This site asks a binder to cover exposed hydrophobic side chains that lie among acidic and basic ones, so every nonpolar contact has to be made with charges close by. The target is a nucleotidyltransferase family protein from Verrucomicrobiales, and the binder is a 69-residue helical minibinder. The structures and outcomes here come from a structural model: they are plausible predictions that no experiment has checked.

Target sequence: MSSPIHLQMMPEVTHLLQTLADIATESDLPVLLIGGHAVTALGCPRSTFDIDLLIPRQSAPDWEAVLAKLQYRTFHRSEQFLQMEGTDELPLPPIDFMLVDEEVFEQLHESRFSAQPLATPGVLPLIALKLHAIRQPTRDNIEKDWQDIFSLIRAHGLTLDNSDLRAIVLRHGGERAIERIQTELG

Starting binder: SREELLELFDEYLEAFNDFLRAIFNGDADFDEDLFRELYPEFEELGVDPQLFYNPFDNFSDSKRELRRR

Predicted starting complex, target first:
Amino acid sequence: MSSPIHLQMMPEVTHLLQTLADIATESDLPVLLIGGHAVTALGCPRSTFDIDLLIPRQSAPDWEAVLAKLQYRTFHRSEQFLQMEGTDELPLPPIDFMLVDEEVFEQLHESRFSAQPLATPGVLPLIALKLHAIRQPTRDNIEKDWQDIFSLIRAHGLTLDNSDLRAIVLRHGGERAIERIQTELG
Amino acid sequence: SREELLELFDEYLEAFNDFLRAIFNGDADFDEDLFRELYPEFEELGVDPQLFYNPFDNFSDSKRELRRR
Repeated sequence: MSSPIHLQMMPEVTHLLQTLADIATESDLPVLLIGGHAVTALGCPRSTFDIDLLIPRQSAPDWEAVLAKLQYRTFHRSEQFLQMEGTDELPLPPIDFMLVDEEVFEQLHESRFSAQPLATPGVLPLIALKLHAIRQPTRDNIEKDWQDIFSLIRAHGLTLDNSDLRAIVLRHGGERAIERIQTELG
Repeated sequence: SREELLELFDEYLEAFNDFLRAIFNGDADFDEDLFRELYPEFEELGVDPQLFYNPFDNFSDSKRELRRR
């Protein structure tokens, strides 16, 4: 009788995120979590298995070297993004990096949400991004984006009396967005 | 081609970096029309633009097509 099929369990995403956070702390590497895990941490539940990170562009070689020690290989690297993947022998979850200018990273990091295991961009940039998505001409489900905006505002105890929220909403969504939020949240 | 898709992602993400800069700075330049010009090019290469409207939500999903090619 032949041997049973050997199953290699992939590391859980939660464990991998903690490992990345430990490495970032120990190596003093800048990083913010983005994508579905970040959206979930900020209060908009998502089902996701992908790992998306945002880093300053100049940190990409350092992250590449660290992940190579974890048996990742570089699938692609440009000025704008870095894709890391496992091998056929060790099929680790893909890790994708958005590479941004240092000043962009510093602004996002200064306003970060201190989630565990990795910090994320803050709620105001995320609201701005959802308002941007709503304005795109082929966006399919804009009502979901609006519900996410309302959930984020509620979860973080914000109102339109907050001048930073008001400025973000006005700038990225206009007076119609102000009116929509006022109607929904009273 | 894969090379065309890679160049298109770079163009999109460069423009998106400008958008991120603009979130906090009212004087920063931001070209909304550039985004809108890129979406049909993604469709011509077989990638759904819905994946790019907010990269913070969907970054890996949009890049998964590169791994399949």

Each round makes its substitutions on the incumbent, the best binder so far.

## Round 1: F59R

Binder F59, in helix 4, lies against target D52, D96, F97 and M98. With arginine there, the design is predicted to bind far more weakly. The model finds no reliable bound arrangement. The two aspartates might seem to invite a positive charge, but this spot probably needs a ring to cover its nonpolar surface.

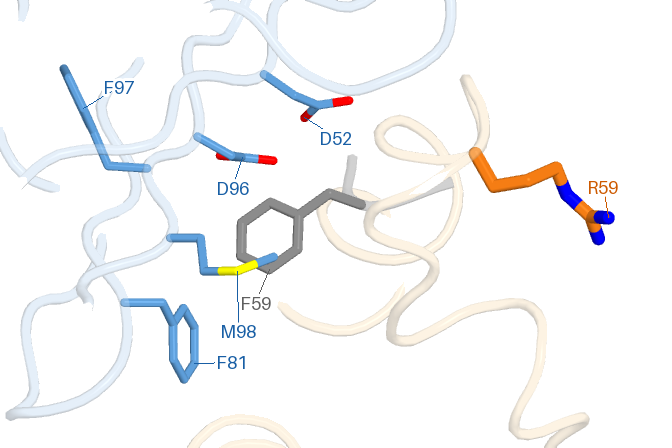
F59R overlaid on the earlier pose near target D52, D96, F97 and M98, with the old side chain gray, the new one orange and target residues blue. Throughout, dashed lines are the polar contacts of just the one model drawn; the text goes by what most predictions agree on, which may be fewer bonds.

## Round 2: E14D, A22R, R36Y, F59K

Binder E14 grazes target Q80, A22 hydrogen-bonds through its backbone to target R171, R36 rests on target P137, and F59 sits as before. The variant scores far below the incumbent. Again it cannot be placed with confidence. A positive charge at 59 is the likely cause, given round 1, though the other substitutions may contribute.

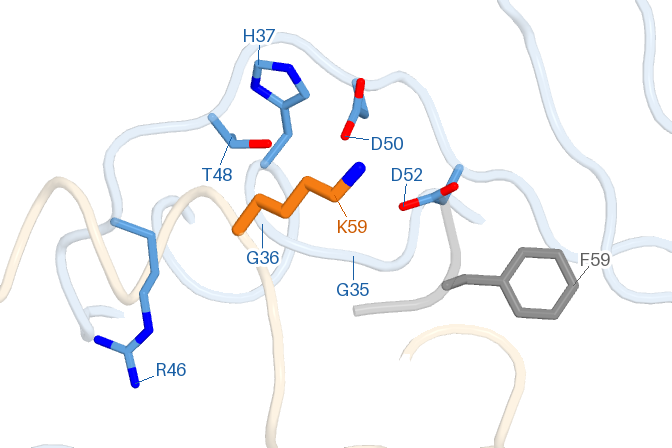
F59K overlaid on the earlier pose near target R46, D50 and D52.

## Round 3: R21N

In helix 1, binder R21 forms salt bridges with target D101 and E103 and touches V104. Asparagine leaves predicted binding essentially unchanged. It keeps only the V104 contact, while hydrogen bonds appear elsewhere. Those may compensate, or the salt bridges may be worth little in water.

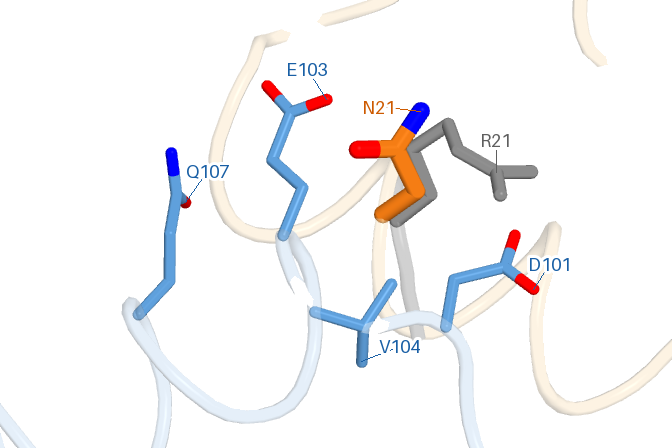
R21N with target D101, E103 and V104.

## Round 4: D61E

Binder D61, in helix 4, sits near the like charge of target D50. The longer glutamate scores level with the incumbent. It makes no lasting target contact, which suggests the repulsion is minor.

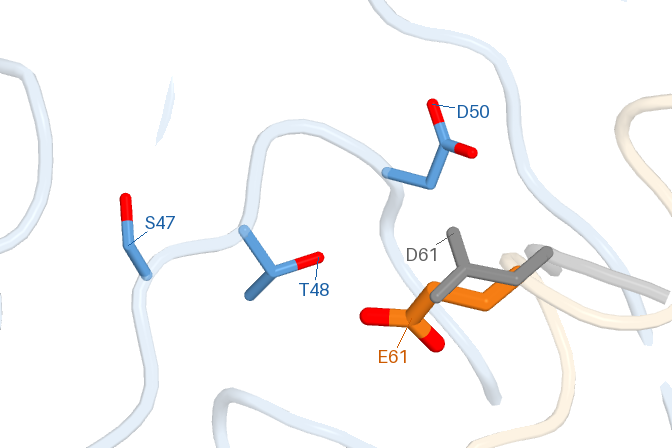
D61E with target S47, T48 and D50.

## Round 5: G26W

Binder G26 is a loop residue that just brushes target R171. Tryptophan is computed to be neutral. Its ring lies on target A167 and R171, but extra contact at this edge apparently buys little.

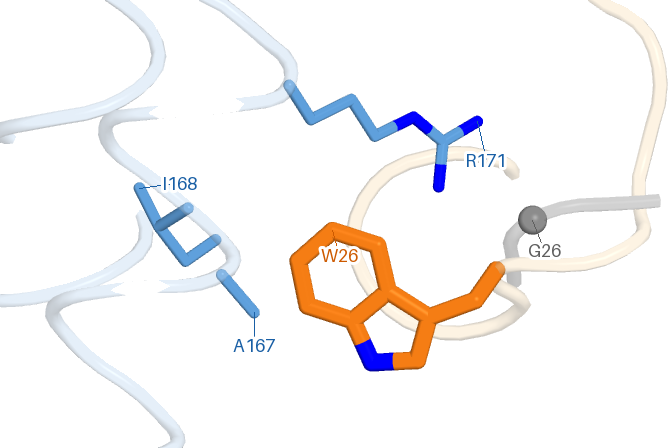
G26W with target A167, I168 and R171.

## Round 6: K63L

Binder K63, in helix 4, leans on target F81. Leucine is predicted to boost binding, and this design becomes the incumbent. L63 packs against target F81, Q83 and D96, and its backbone hydrogen-bonds to Q83. A branched hydrocarbon probably fits beside the ring better than a flexible, charged lysine does.

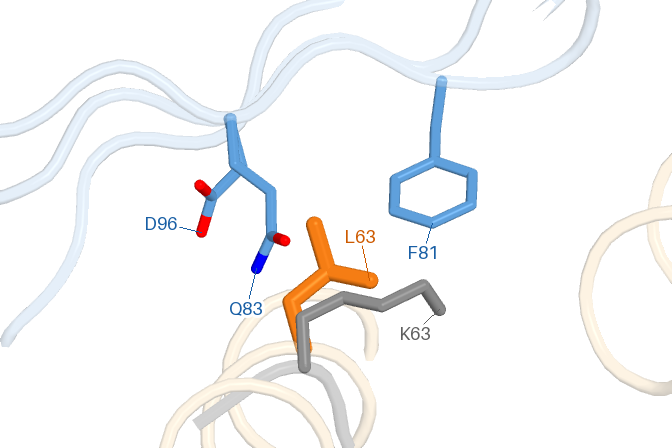
K63L with target F81, Q83 and D96.

## Round 7: F35L

Binder F35, in helix 2, contacts target H132. The leucine variant scores about the same and is not kept. L35 still reaches H132, so an aromatic ring seems unnecessary here.

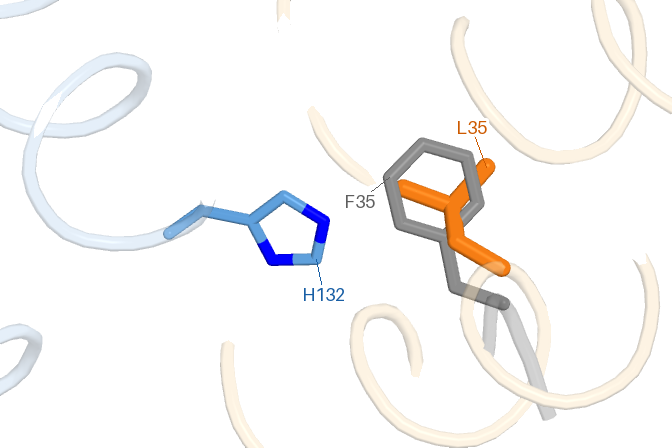
F35L with target H132.

## Round 8: E14D, F24L, D57Y, L66Q

Binder E14 skims target Q80, and F24 covers target Q107, L108 and P125. Binder D57 pairs with target R46 and K130 near D148, while L66 rests on target F81. Together the substitutions are computed to be unfavorable. D14 packs against Q80, but L24 loses P125, Y57 trades both salt bridges for contact with target V39, and Q66 lets go of F81. Any of these losses could matter.

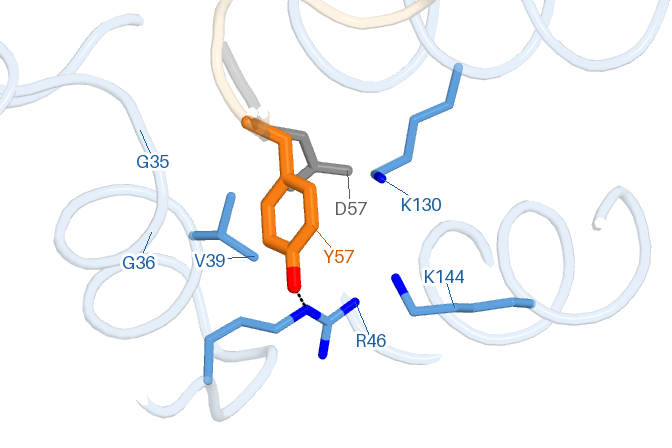
D57Y with target V39, R46 and K130.

## Round 9: L66Q

Here the substitution at L66, the helix 4 leucine on target F81, is made alone. It is predicted to diminish binding. Glutamine only grazes target F81 and Q83, and binder L63 loses its backbone hydrogen bond. A polar amide is probably poor cover for F81, which could explain some or all of round 8.

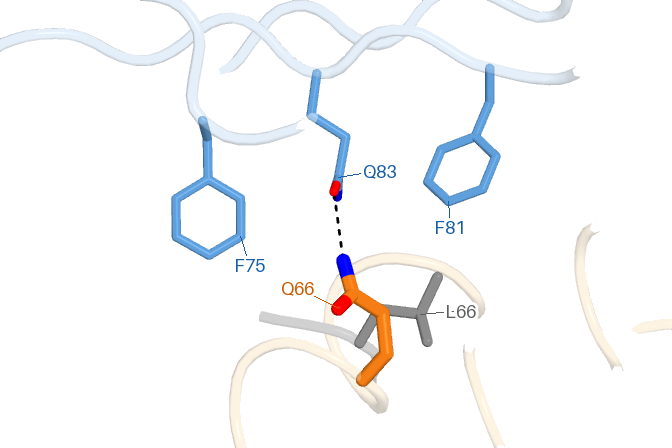
L66Q with target F75, F81 and Q83.

## Round 10: R2M, F9M, R21L, Q50M

Binder R2 and F9 lie on target F75 and F81 respectively, and R21 pairs with target D101 and E103. Binder Q50, in helix 3, hydrogen-bonds to the backbone of target T138 and D140. By the model, this variant is less likely to bind. M9 keeps F81, but M2 loses its contact, L21 offers only packing, and M50 touches just target R139. The lost polar contacts may be responsible, but no single substitution can be blamed.

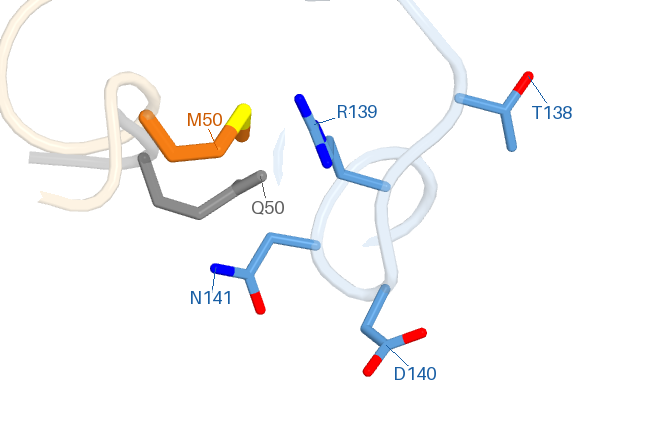
Q50M with target T138, R139 and D140.

## Round 11: Q50E

Besides its hydrogen bonds, binder Q50 packs against target R139 and D140. Glutamate makes no appreciable difference to predicted binding. It keeps the bond to the D140 backbone and gains a salt bridge with R139, perhaps offset by repulsion from D140 and the lost T138 bond.

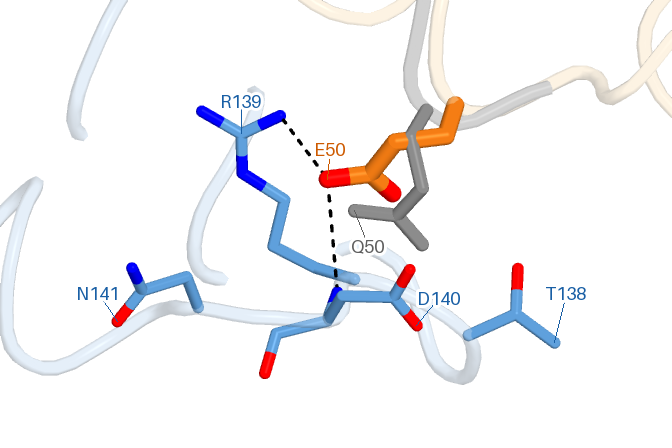
Q50E with target T138, R139 and D140.

## Round 12: D10V, R36N, F59M, R67L

Binder D10 hydrogen-bonds to target S78, R36 skims target R135 and Q136, and F59 now also touches target I34. Binder R67, in helix 4, packs against target F75, Q83 and P94, bonds to the M84 backbone and pairs with D96. The set is computed to be strongly unfavorable. V10 loses its hydrogen bond, N36 remains marginal, M59 only grazes target F81 and M98, and L67 keeps F75 alone. Helix 4 loses much of its hold, hinting that even a nonpolar replacement for F59 falls short, though that is not isolated.

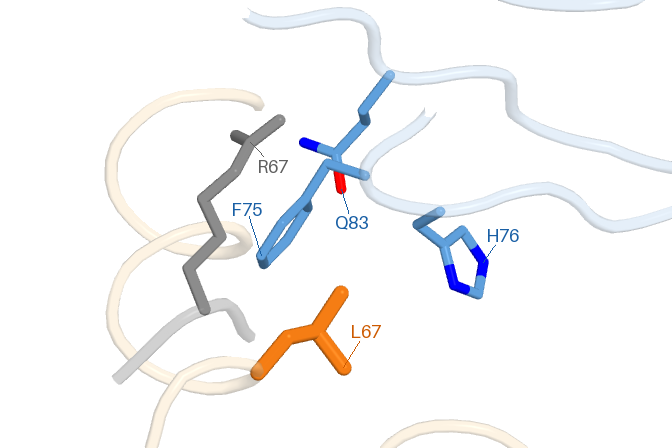
R67L with target F75, H76 and Q83, the old binder overlaid on the new pose.

## Round 13: Q50L

This substitution replaces the binder amide that bonds to the backbone of target T138 and D140. The design is predicted to bind more weakly. Leucine touches only target R139 and, like methionine in round 10, cannot make those bonds. This target loop appears to want a polar partner.

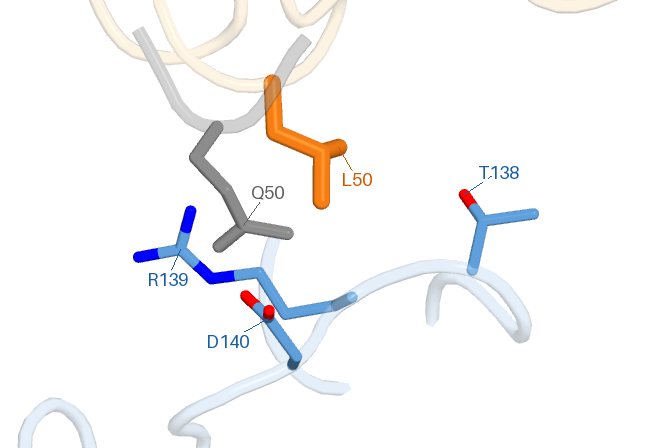
Q50L with target T138, R139 and D140.

## Round 14: N54D

Binder N54, in the loop before helix 4, touches target L129. Aspartate scores above the incumbent and is carried forward with K63L. It forms a salt bridge with target K130, which binder D57 also engages. That attraction seems to outweigh the like charge of target D145 nearby.

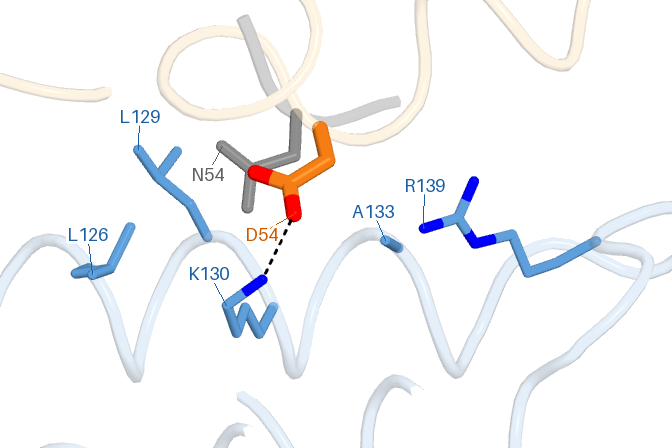
N54D with target L129, K130 and R139.

## Round 15: F56L

Binder F56, in helix 4, sits among target I34, L54, M98, L108, P121, L126 and L129. Leucine has no clear effect on predicted binding, so the incumbent stays. L56 retains I34, L129 and a backbone hydrogen bond with target G35. Those may be the contacts that count, since shedding the rest costs little.

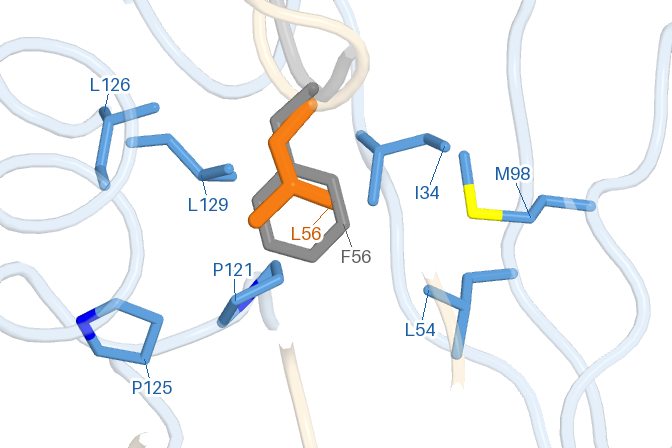
F56L with target I34, M98, P121 and L129.

## Round 16: Q50N

Binder Q50 still bonds to the backbone of target T138 and D140, and now to the D140 side chain too. The shorter asparagine scores on a par with it and is not adopted. Both bonds to the target backbone survive, and the backbone of N50 bonds to target R139. Hydrogen bonding seems to matter more than length.

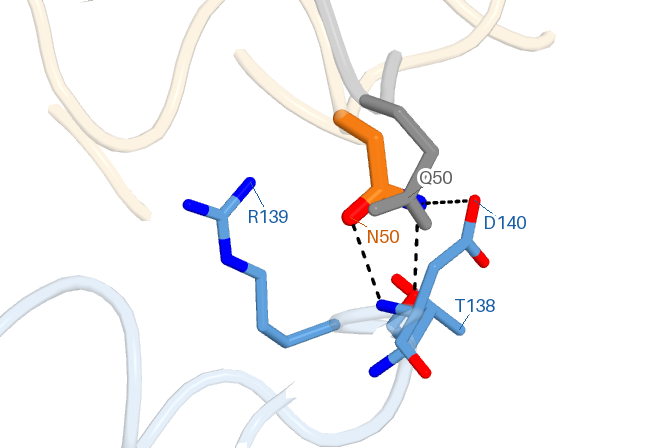
Q50N with target T138, R139 and D140.

## Round 17: F9M, D10S, S60T, R67Y

Binder F9 rests on target F81, D10 bonds to target S78, S60 bonds to target D52, and R67 links to target M84 and D96. The combination scores below the incumbent. M9 keeps F81, S10 bonds to target Q80 instead, and T60 bonds to D52 and D96. Y67 touches target F75 and bonds to Q83, but loses M84 and the salt bridge. Positions 10 and 67 also change in round 12, making both suspects.

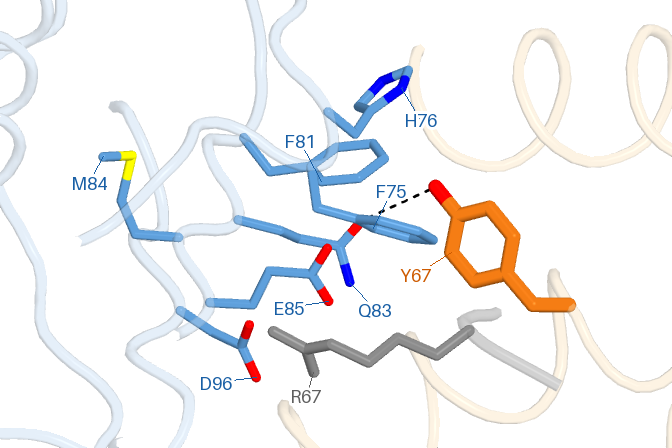
R67Y with target F75, Q83, M84 and D96.

## Round 18: F16M, E41R, Q50N, F56L

Binder F16, in helix 1, lies on target M98 and L129, while E41, in helix 2, has no stable target contact. Binder Q50 holds the target's T138–D140 loop, and F56 occupies the pocket around target I34 and L129. This variant is predicted to bind more tightly and becomes the incumbent.

M16 keeps L129, R41 still has no partner, and N50 adds hydrogen bonds to target R139. L56 contacts target I34, P121, P125, L126 and L129. Q50N and F56L are each neutral alone, so the gain may come from the other two substitutions or from the combination. Positions 16 and 56 share L129 and may repack together, but the contacts do not settle it.

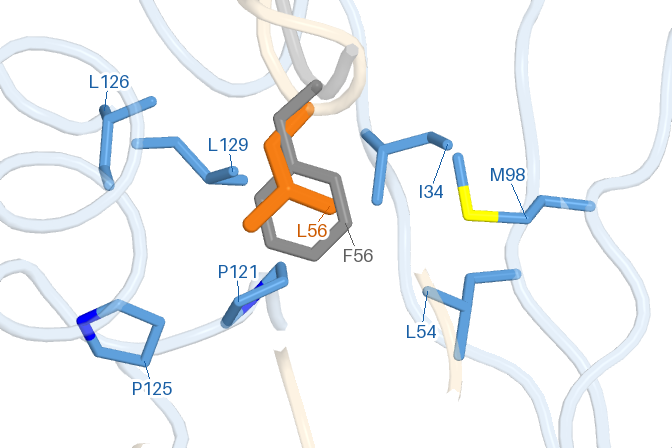
F56L with target I34, P121, P125, L126 and L129.

## What the predictions favor

The best design carries F16M, E41R, Q50N, N54D, F56L and K63L. It scores far above the start, with a confidently modelled interface.

Final binder: SREELLELFDEYLEAMNDFLRAIFNGDADFDEDLFRELYPRFEELGVDPNLFYDPLDNFSDSLRELRRR

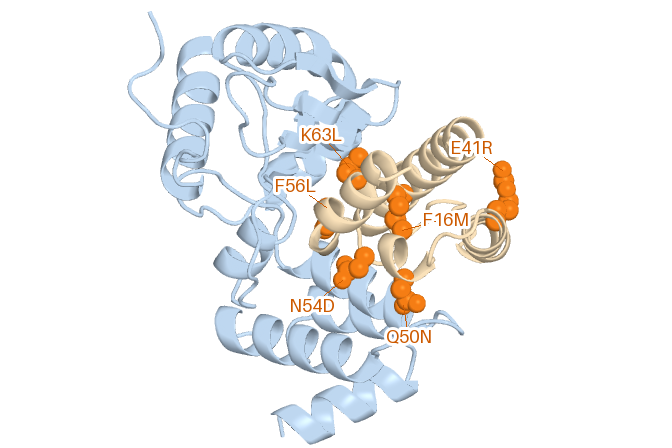
The final complex, with the target pale blue, the binder pale orange and side chains that differ from the start as orange spheres.

The predictions favor a nonpolar face on binder helix 4: phenylalanine at 59 against target F97 and M98, leucines at 63 and 66 on target F81, and leucine or phenylalanine at 56. Helix 1 adds hydrophobic contacts through binder F19, L20, I23 and F24, although none is tested alone.

Around that core, the model prefers aspartate at binder 54 facing target K130, and a hydrogen-bonding side chain at 50 for the T138–D140 loop. Binder D57 and R67 look worth keeping for their salt bridges, on the weaker evidence of combined substitutions. Binder positions 21, 26, 35 and 61 tolerate the single substitutions tried. The choices to avoid, by these predictions, are a positive charge at 59, glutamine at 66 and a purely nonpolar side chain at 50.